# Side-chain swaps in a nanobody against a cupin domain-containing protein

The target is a cupin domain-containing protein from Micrococcales: MRVVTLPRRRIEAFASSGVVMDFLPTVTGGRTGVRLARIDAGGTLGRHRAPTRQMFAVVEGTGVVSTTGYPDVVVGVGQAVLWEPGEDHETRAGTAMLVAVVELDGDLELGPEHVLGEVPGPS

The starting nanobody, numbered sequentially along its chain like the target: QVQLVESGGGLVQSGDSLRLSCTASGRSISDYNMGWYRQAPGKRRELVADISDDGEIIYADSVKGRFTISRDNTKDTVYLQMNSLKPEDTAVYYCNANQFKYATWYWGKGTQVTVSS

Co-folded model of the target and the binder:
């Protein structure tokens, strides 16, 4: 499990105003599935094994991610959790959450602004 | 760099209260989410409570109504008031500081809490 920051930029191009954009890592090759998960405050996306590489990008809200072999991690807006195939995990929403869920068998390209968090690995 | 020092752990009896403190040095905690985590032997480190930089609070279901997290940004300190302690609360309690925009986590060394029946 890894946690990355999502670059956040205010968009002024095209005479835009009041627009802030989070930039998810680029997905290349293979098959990609994208879903939006809405999780009510106190709700749980139940424990399951990642069937493929997953990106769990927090759009709104704050929650707790529990991955087997890792400490719990509080995650919020401007972060994404990256799971490798076989990692067993669940999410509990603290506040109501909106999450972009990206499942892929291709490559996930991290740019220089996708800063990796130092999450302690399995002990 | 942020350094975190926990205090207030100890041995108590079931039904007792304890107050944990965590003092930060190196940076003000005002821009940090602050949290308490716990780890019992053979178990993962689980969230107990988190208080965000803007005051949003999350509790683990197992501690709701018994534990209260609070912060004093002027003292760079976060607290965990633990009431109605149970043997199941026995663990090493870790302070955590993090910022969502930097994916940065700082951990204390932990303080032992032991609740005898």

All the structures and binding effects here are computed predictions, not measurements.

Variant 1. After D50E and Y102F, the binder is predicted to lose a great deal of affinity relative to our reference, the starting design. In that design, Asp50 in CDR2 rests against target Val74, and Tyr102 in CDR3 grazes target Thr5 and Val115. One swap lengthens an acid and the other removes a hydroxyl. Both sound mild, yet the variant has no reliable docking, and we cannot say which is responsible.

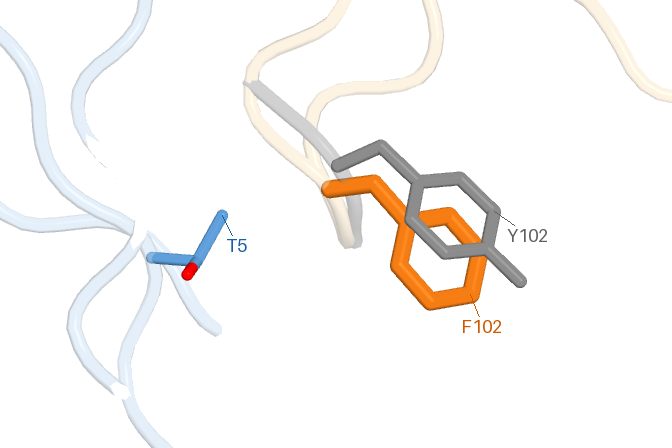
Y102F near target Thr5, laid onto the reference pose, with the old side chain gray, the new one orange and target residues blue. Dashes in these pictures mark polar contacts in a single prediction; the text follows the consensus of the predictions, so the two can differ.

Variant 2. With Y102K, predicted affinity goes up. The tyrosine only brushed target Thr5 and Val115, and the lysine only brushes Thr5 and Gln79, so the contacts don't explain the gain. This position evidently needs no aromatic ring. We carry Lys102 forward in the new reference.

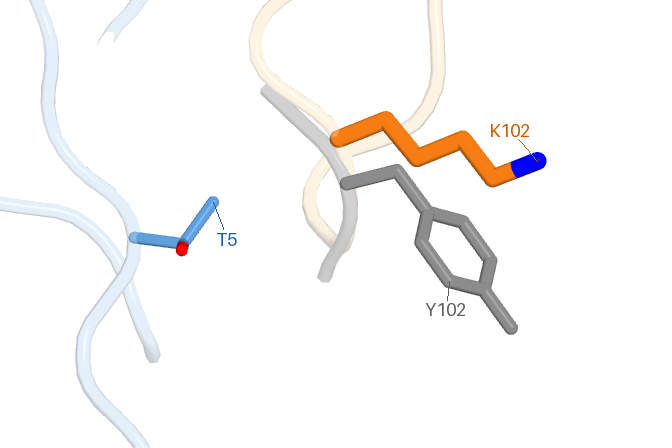
Y102K beside target Thr5.

Variant 3. The variant with E56Q and I58W is expected to bind much more weakly than the reference. In CDR2, Glu56 lies against target Thr95, and Ile58 against target Thr62 and Gly94. The new complex cannot be placed with confidence. A tryptophan may be too bulky there, but the glutamate's charge disappears in the same step.

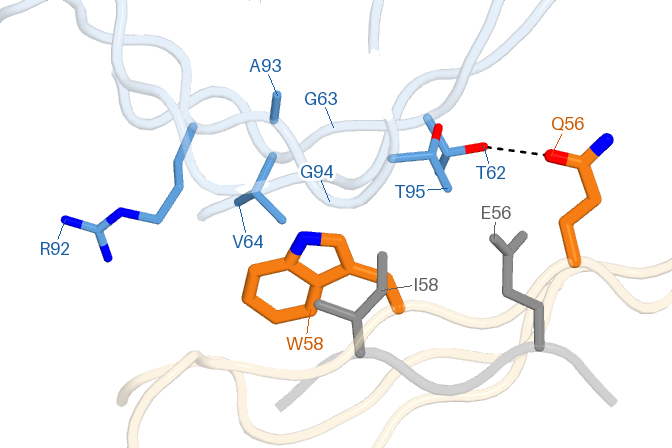
I58W and E56Q by target Thr62, Gly94 and Thr95.

Variant 4. F100R with K101R looks, in the model, like a far worse binder. Phe100 in CDR3 covers target Val74, Val75, Gly76 and Gln79, and makes a backbone hydrogen bond to Gln79. Its neighbor Lys101 just reaches target Thr5. With both arginines, the docking becomes uncertain. A charged group seems a poor match for that largely nonpolar patch, though this pair alone cannot establish it.

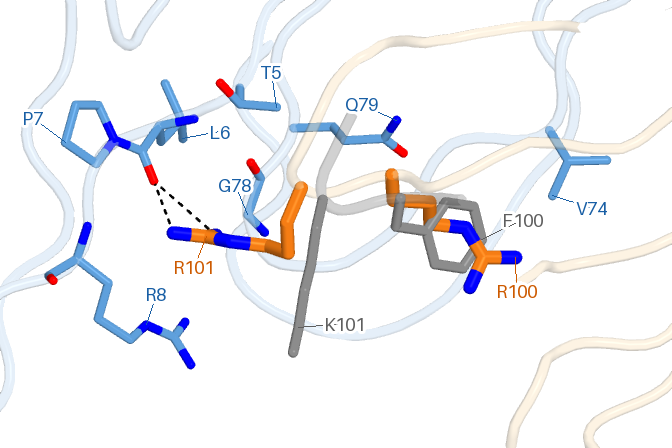
F100R and K101R with target Thr5, Arg8, Val74 and Gln79.

Variant 5. After D31E and A103V, the binder shows a predicted gain in affinity. Position 31, in CDR1, has no lasting target contact with either acid. In CDR3, Ala103 touched target Val115, while Val103 also reaches Val3, Val4, Leu116 and Gly117. Nearby, binder Phe100 picks up target Thr62, and binder Lys102 gains a backbone hydrogen bond to target Gln79. Fuller hydrophobic packing is a plausible reason, but the swaps are not tested apart. Both go into the reference.

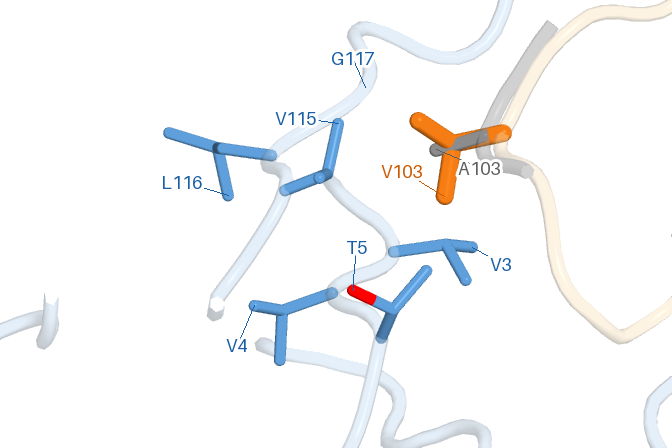
A103V among target Val3, Val4, Val115, Leu116 and Gly117.

Variant 6. For E56R with I58W, computed affinity falls sharply. Binder Glu56 now only skims target Thr62 and Thr95, while Ile58 still sits against Thr62 and Gly94. Again no dependable pose emerges. Tryptophan at 58 is the common factor with variant 3, which suggests crowding, but both variants also give up the acid at 56.

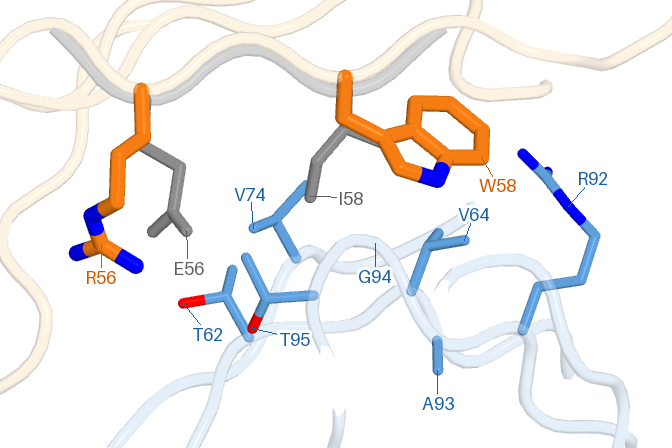
I58W and E56R, laid onto the reference pose, near target Thr62, Gly94 and Thr95.

Variant 7. The K101R variant is expected to bind about as well as the reference. Where the lysine hardly touched target Thr5, the arginine hydrogen-bonds to the backbone of target Leu6 and lies against Arg8 and Gly78. That also brings two positive charges together, so repulsion from Arg8 may cancel what the new contacts offer. We keep Lys101.

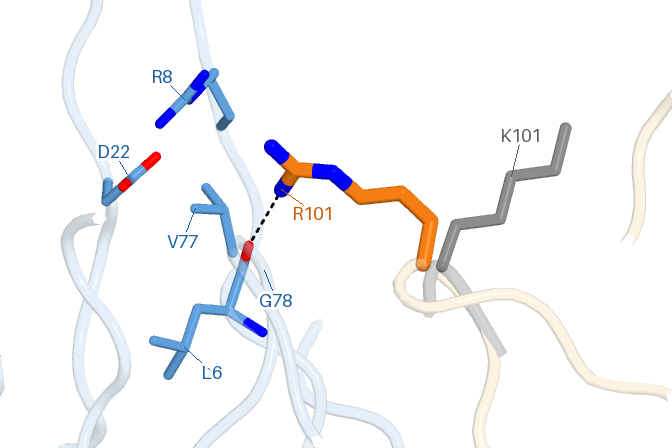
K101R beside target Leu6, Arg8 and Gly78.

Variant 8. W105T looks like a much poorer binder in the prediction. Trp105 in CDR3 spreads across target Val3, Val73, Gly117 and Val119, and with threonine there the complex has no convincing arrangement. This is a single swap, so we can assign the loss. A small polar side chain probably cannot cover the hydrophobic surface that the indole does.

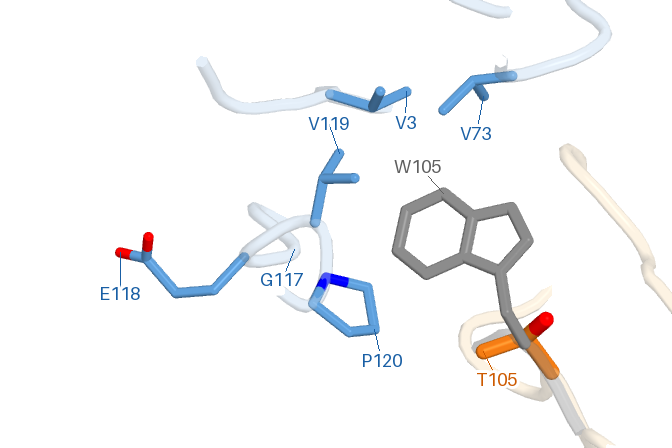
W105T, laid onto the reference pose, among target Val3, Val73, Gly117 and Val119.

Variant 9. After D53I, the binder is predicted to lose affinity. Neither aspartate nor isoleucine at this CDR2 position keeps any contact with the target, so the interface offers no explanation. The aspartate might help shape its own loop, but that is conjecture.

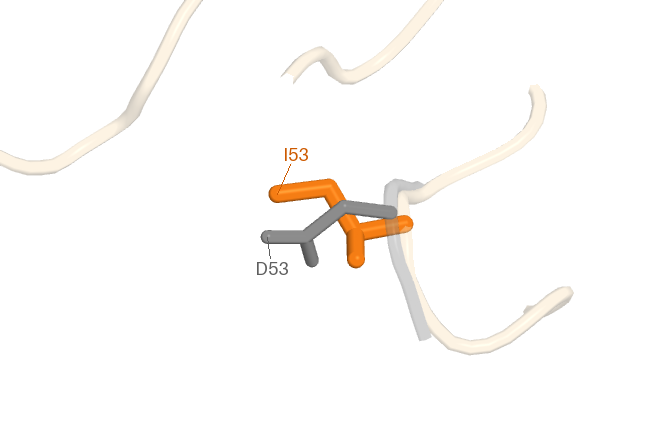
D53I, with no target residue close enough to be drawn.

Variant 10. With F100L and K101R, modelled affinity drops steeply. The reference has Phe100 against target Thr62, Val74, Val75, Gly76 and Gln79, and Lys101 just touching target Thr5. The variant yields no trustworthy pose. Since K101R alone is about neutral, suspicion falls on the leucine, which is hydrophobic but lacks the ring's flat face.

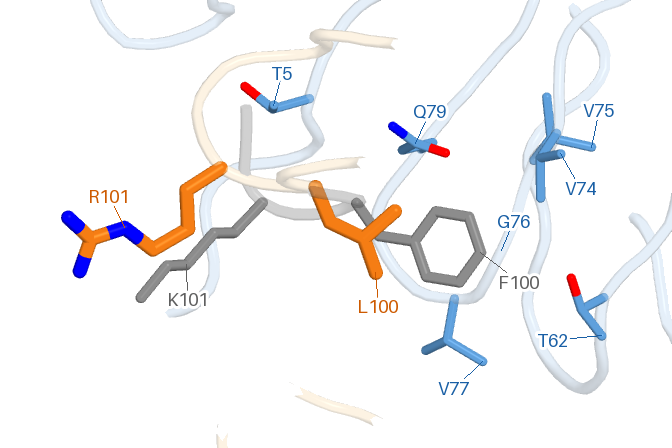
F100L and K101R with target Thr5, Thr62, Val74 and Gln79.

Variant 11. The variant with E31D and N98R should, by prediction, bind far more weakly. Neither Glu31 nor Asn98, in CDR3, holds a steady target contact in the reference, yet the docking is now unresolved. The old contacts don't account for that. Aspartate at 31 is compatible with the starting pose, so the long, charged arginine is the likelier suspect.

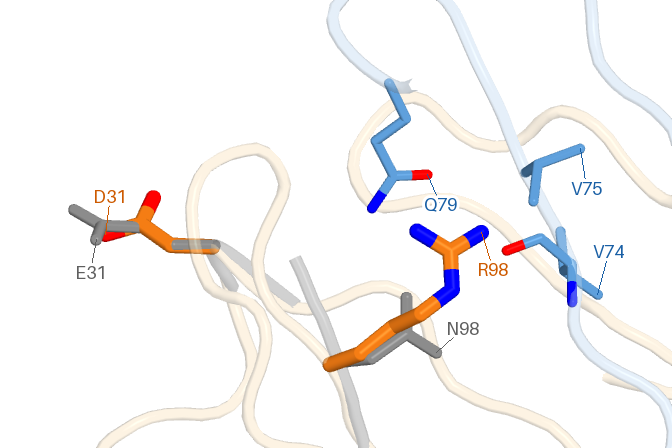
N98R and E31D, laid onto the reference pose, with target Val74, Val75 and Gln79.

Variant 12. D50S with Q99W is modelled as a far worse binder. This time we have contacts to read. Ser50 only grazes target Val74, against which the aspartate packed. In CDR3, Trp99 brushes target Gln79 just as the glutamine did, so its bulk adds little. Binder Asn98 gains a hydrogen bond to the Val74 backbone, without rescuing the variant. Looser packing at 50 may contribute, but we cannot separate the swaps.

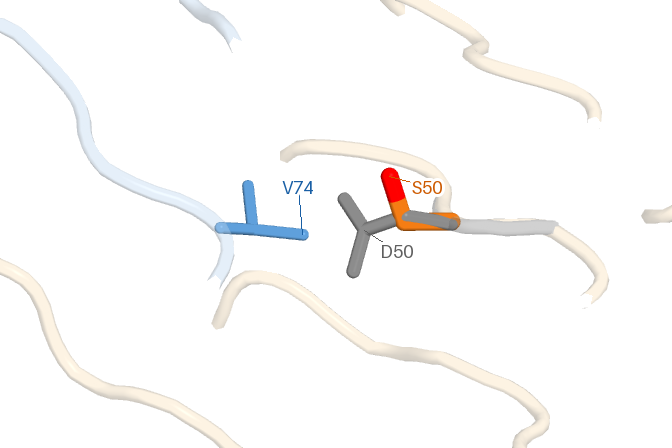
D50S next to target Val74.

Variant 13. After K101L, the binder shows a large predicted loss in affinity. Lys101 makes only glancing contact with target Thr5, yet with leucine the pose is no longer credible. So light a contact doesn't explain this. Arginine is tolerated here, so the position may need a long, positively charged side chain, or be ill suited to a branched, nonpolar one.

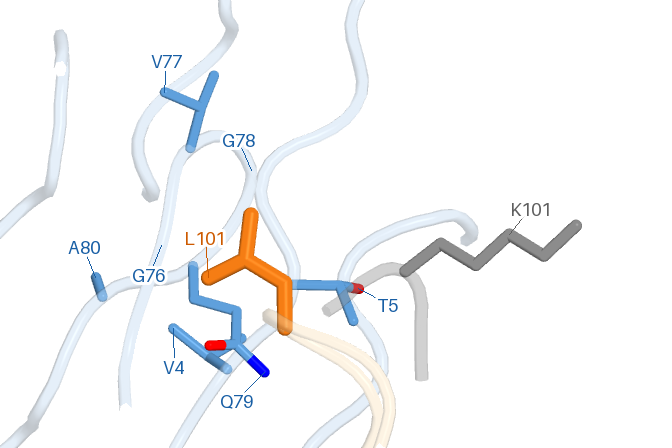
K101L, laid onto the reference pose, near target Thr5, Gly78 and Gln79.

Variant 14. For F100L alone, predicted affinity is far lower. The ring lay over target Thr62, Val74, Val75, Gly76 and Gln79, and without it we get no reliable complex. This swap is therefore enough to account for variant 10. Hydrophobicity by itself seems insufficient, and the patch probably needs the size and shape of phenylalanine.

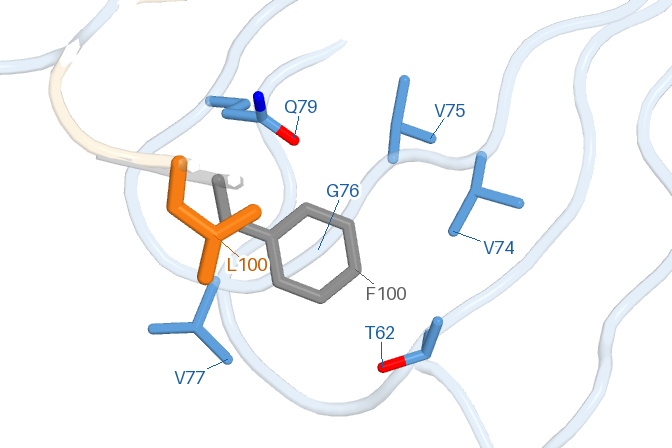
F100L against target Thr62, Val74, Val75, Gly76 and Gln79.

Variant 15. The variant with I58V and F100P is expected to bind much more weakly. Valine trims a carbon from the side chain that meets target Thr62 and Gly94. Proline removes the aromatic ring and constrains the backbone at a position that hydrogen-bonds to target Gln79. The docking is indeterminate. Given the leucine result, losing Phe100 could suffice, so we learn little about Val58.

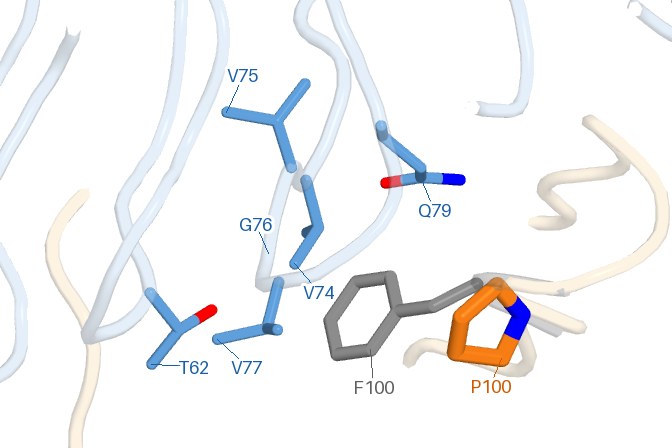
F100P by target Thr62, Val74, Gly76 and Gln79.

Variant 16. F100Y with V103F looks, computationally, like a much worse binder. Tyrosine adds a hydroxyl to the ring lying on target Val74 through Gly76. Phenylalanine puts a ring where valine fits among target Val3, Val4, Val115, Leu116 and Gly117. No well-defined pose results. Either site may lack room, and this pair cannot tell us which.

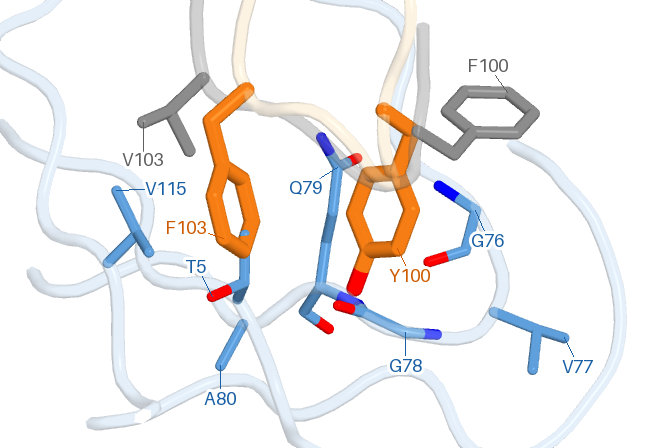
F100Y and V103F, laid onto the reference pose, near target Thr5, Gly76, Gln79 and Val115.

Variant 17. After N98H and K101R, the binder is predicted to gain affinity. Asn98 had no persistent target contact, but His98 packs against target Val74. Arg101 trades the lysine's light touch on target Thr5 for a place near the like-charged Arg8. Because K101R alone changes little, the histidine probably makes the difference, adding a compact ring beside a valine already met by binder Asp50 and Phe100. Both swaps enter the reference.

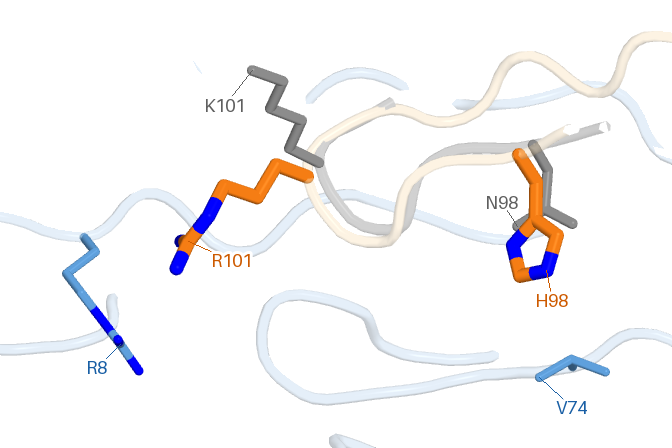
K101R and N98H with target Arg8 and Val74.

Variant 18. With F100L and K102A, computed affinity goes down a long way. Here Leu100 does settle on target Val74, Val75, Gly76 and Gln79, but it misses Thr62, which the phenylalanine reached. Both positions keep their backbone hydrogen bonds to Gln79, so those bonds are not enough. The loss fits the earlier leucine variants, and the alanine's share is unknown.

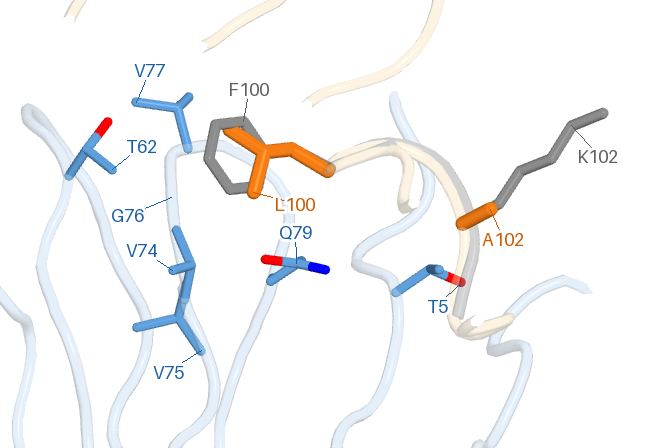
F100L and K102A with target Thr5, Thr62, Val74 and Gln79.

Variant 19. The variant with H98R and R101K is expected to bind far more weakly than the reference. It gives up the histidine ring on target Val74 and the arginine near target Arg8, and its placement becomes uncertain. Earlier references dock with Lys101, whereas Arg98 also appears in variant 11. That points to a long, charged side chain fitting badly beside Val74, though Arg98 is never tested alone.

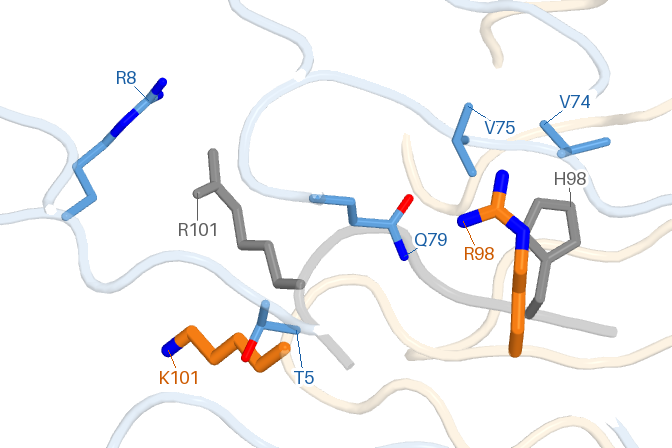
R101K and H98R with target Thr5, Arg8, Val74 and Gln79.

The best design overall is variant 17, which carries D31E, N98H, K101R, Y102K and A103V. Its interface is confidently modelled, and it is predicted to bind far better than the starting nanobody.

Its sequence: QVQLVESGGGLVQSGDSLRLSCTASGRSISEYNMGWYRQAPGKRRELVADISDDGEIIYADSVKGRFTISRDNTKDTVYLQMNSLKPEDTAVYYCNAHQFRKVTWYWGKGTQVTVSS

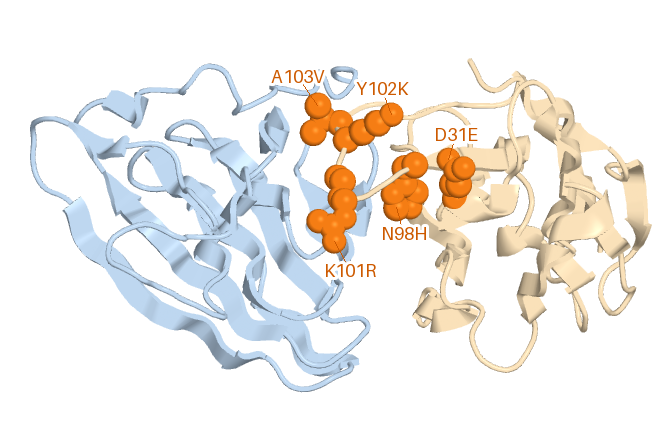
The final complex, with the target pale blue, the binder pale orange and the side chains that differ from the start as orange spheres.

So what does this target want? The predictions favor a CDR3 that covers its valine-rich strands with well-fitted side chains. Keep phenylalanine at binder position 100, over target Thr62, Val74 through Gly76 and Gln79, and tryptophan at 105, over target Val3, Val73, Gly117 and Val119. They also favor histidine at 98 against target Val74 and valine at 103 between target Val3 and Val115, though each arrives with a companion swap. Position 101 takes lysine or arginine, and 102 does better with lysine than tyrosine.

Around that loop, the favored designs keep Asp50 on target Val74 and Ile58 on target Thr62 and Gly94. The framework contributes too, though no swap tests it: binder Tyr37, Arg44, Arg45 and Leu47 gather around target Asp72, with Arg44 forming a salt bridge to it, and binder Asp61 pairs with target Arg92.

The predictions argue against leucine at 100 or 101, threonine at 105 and isoleucine at 53. On evidence from paired swaps only, they also disfavor tryptophan at 58 and arginine at 98. And they counsel care even where contact is faint or absent, because positions 101 and 53 both affect predicted binding.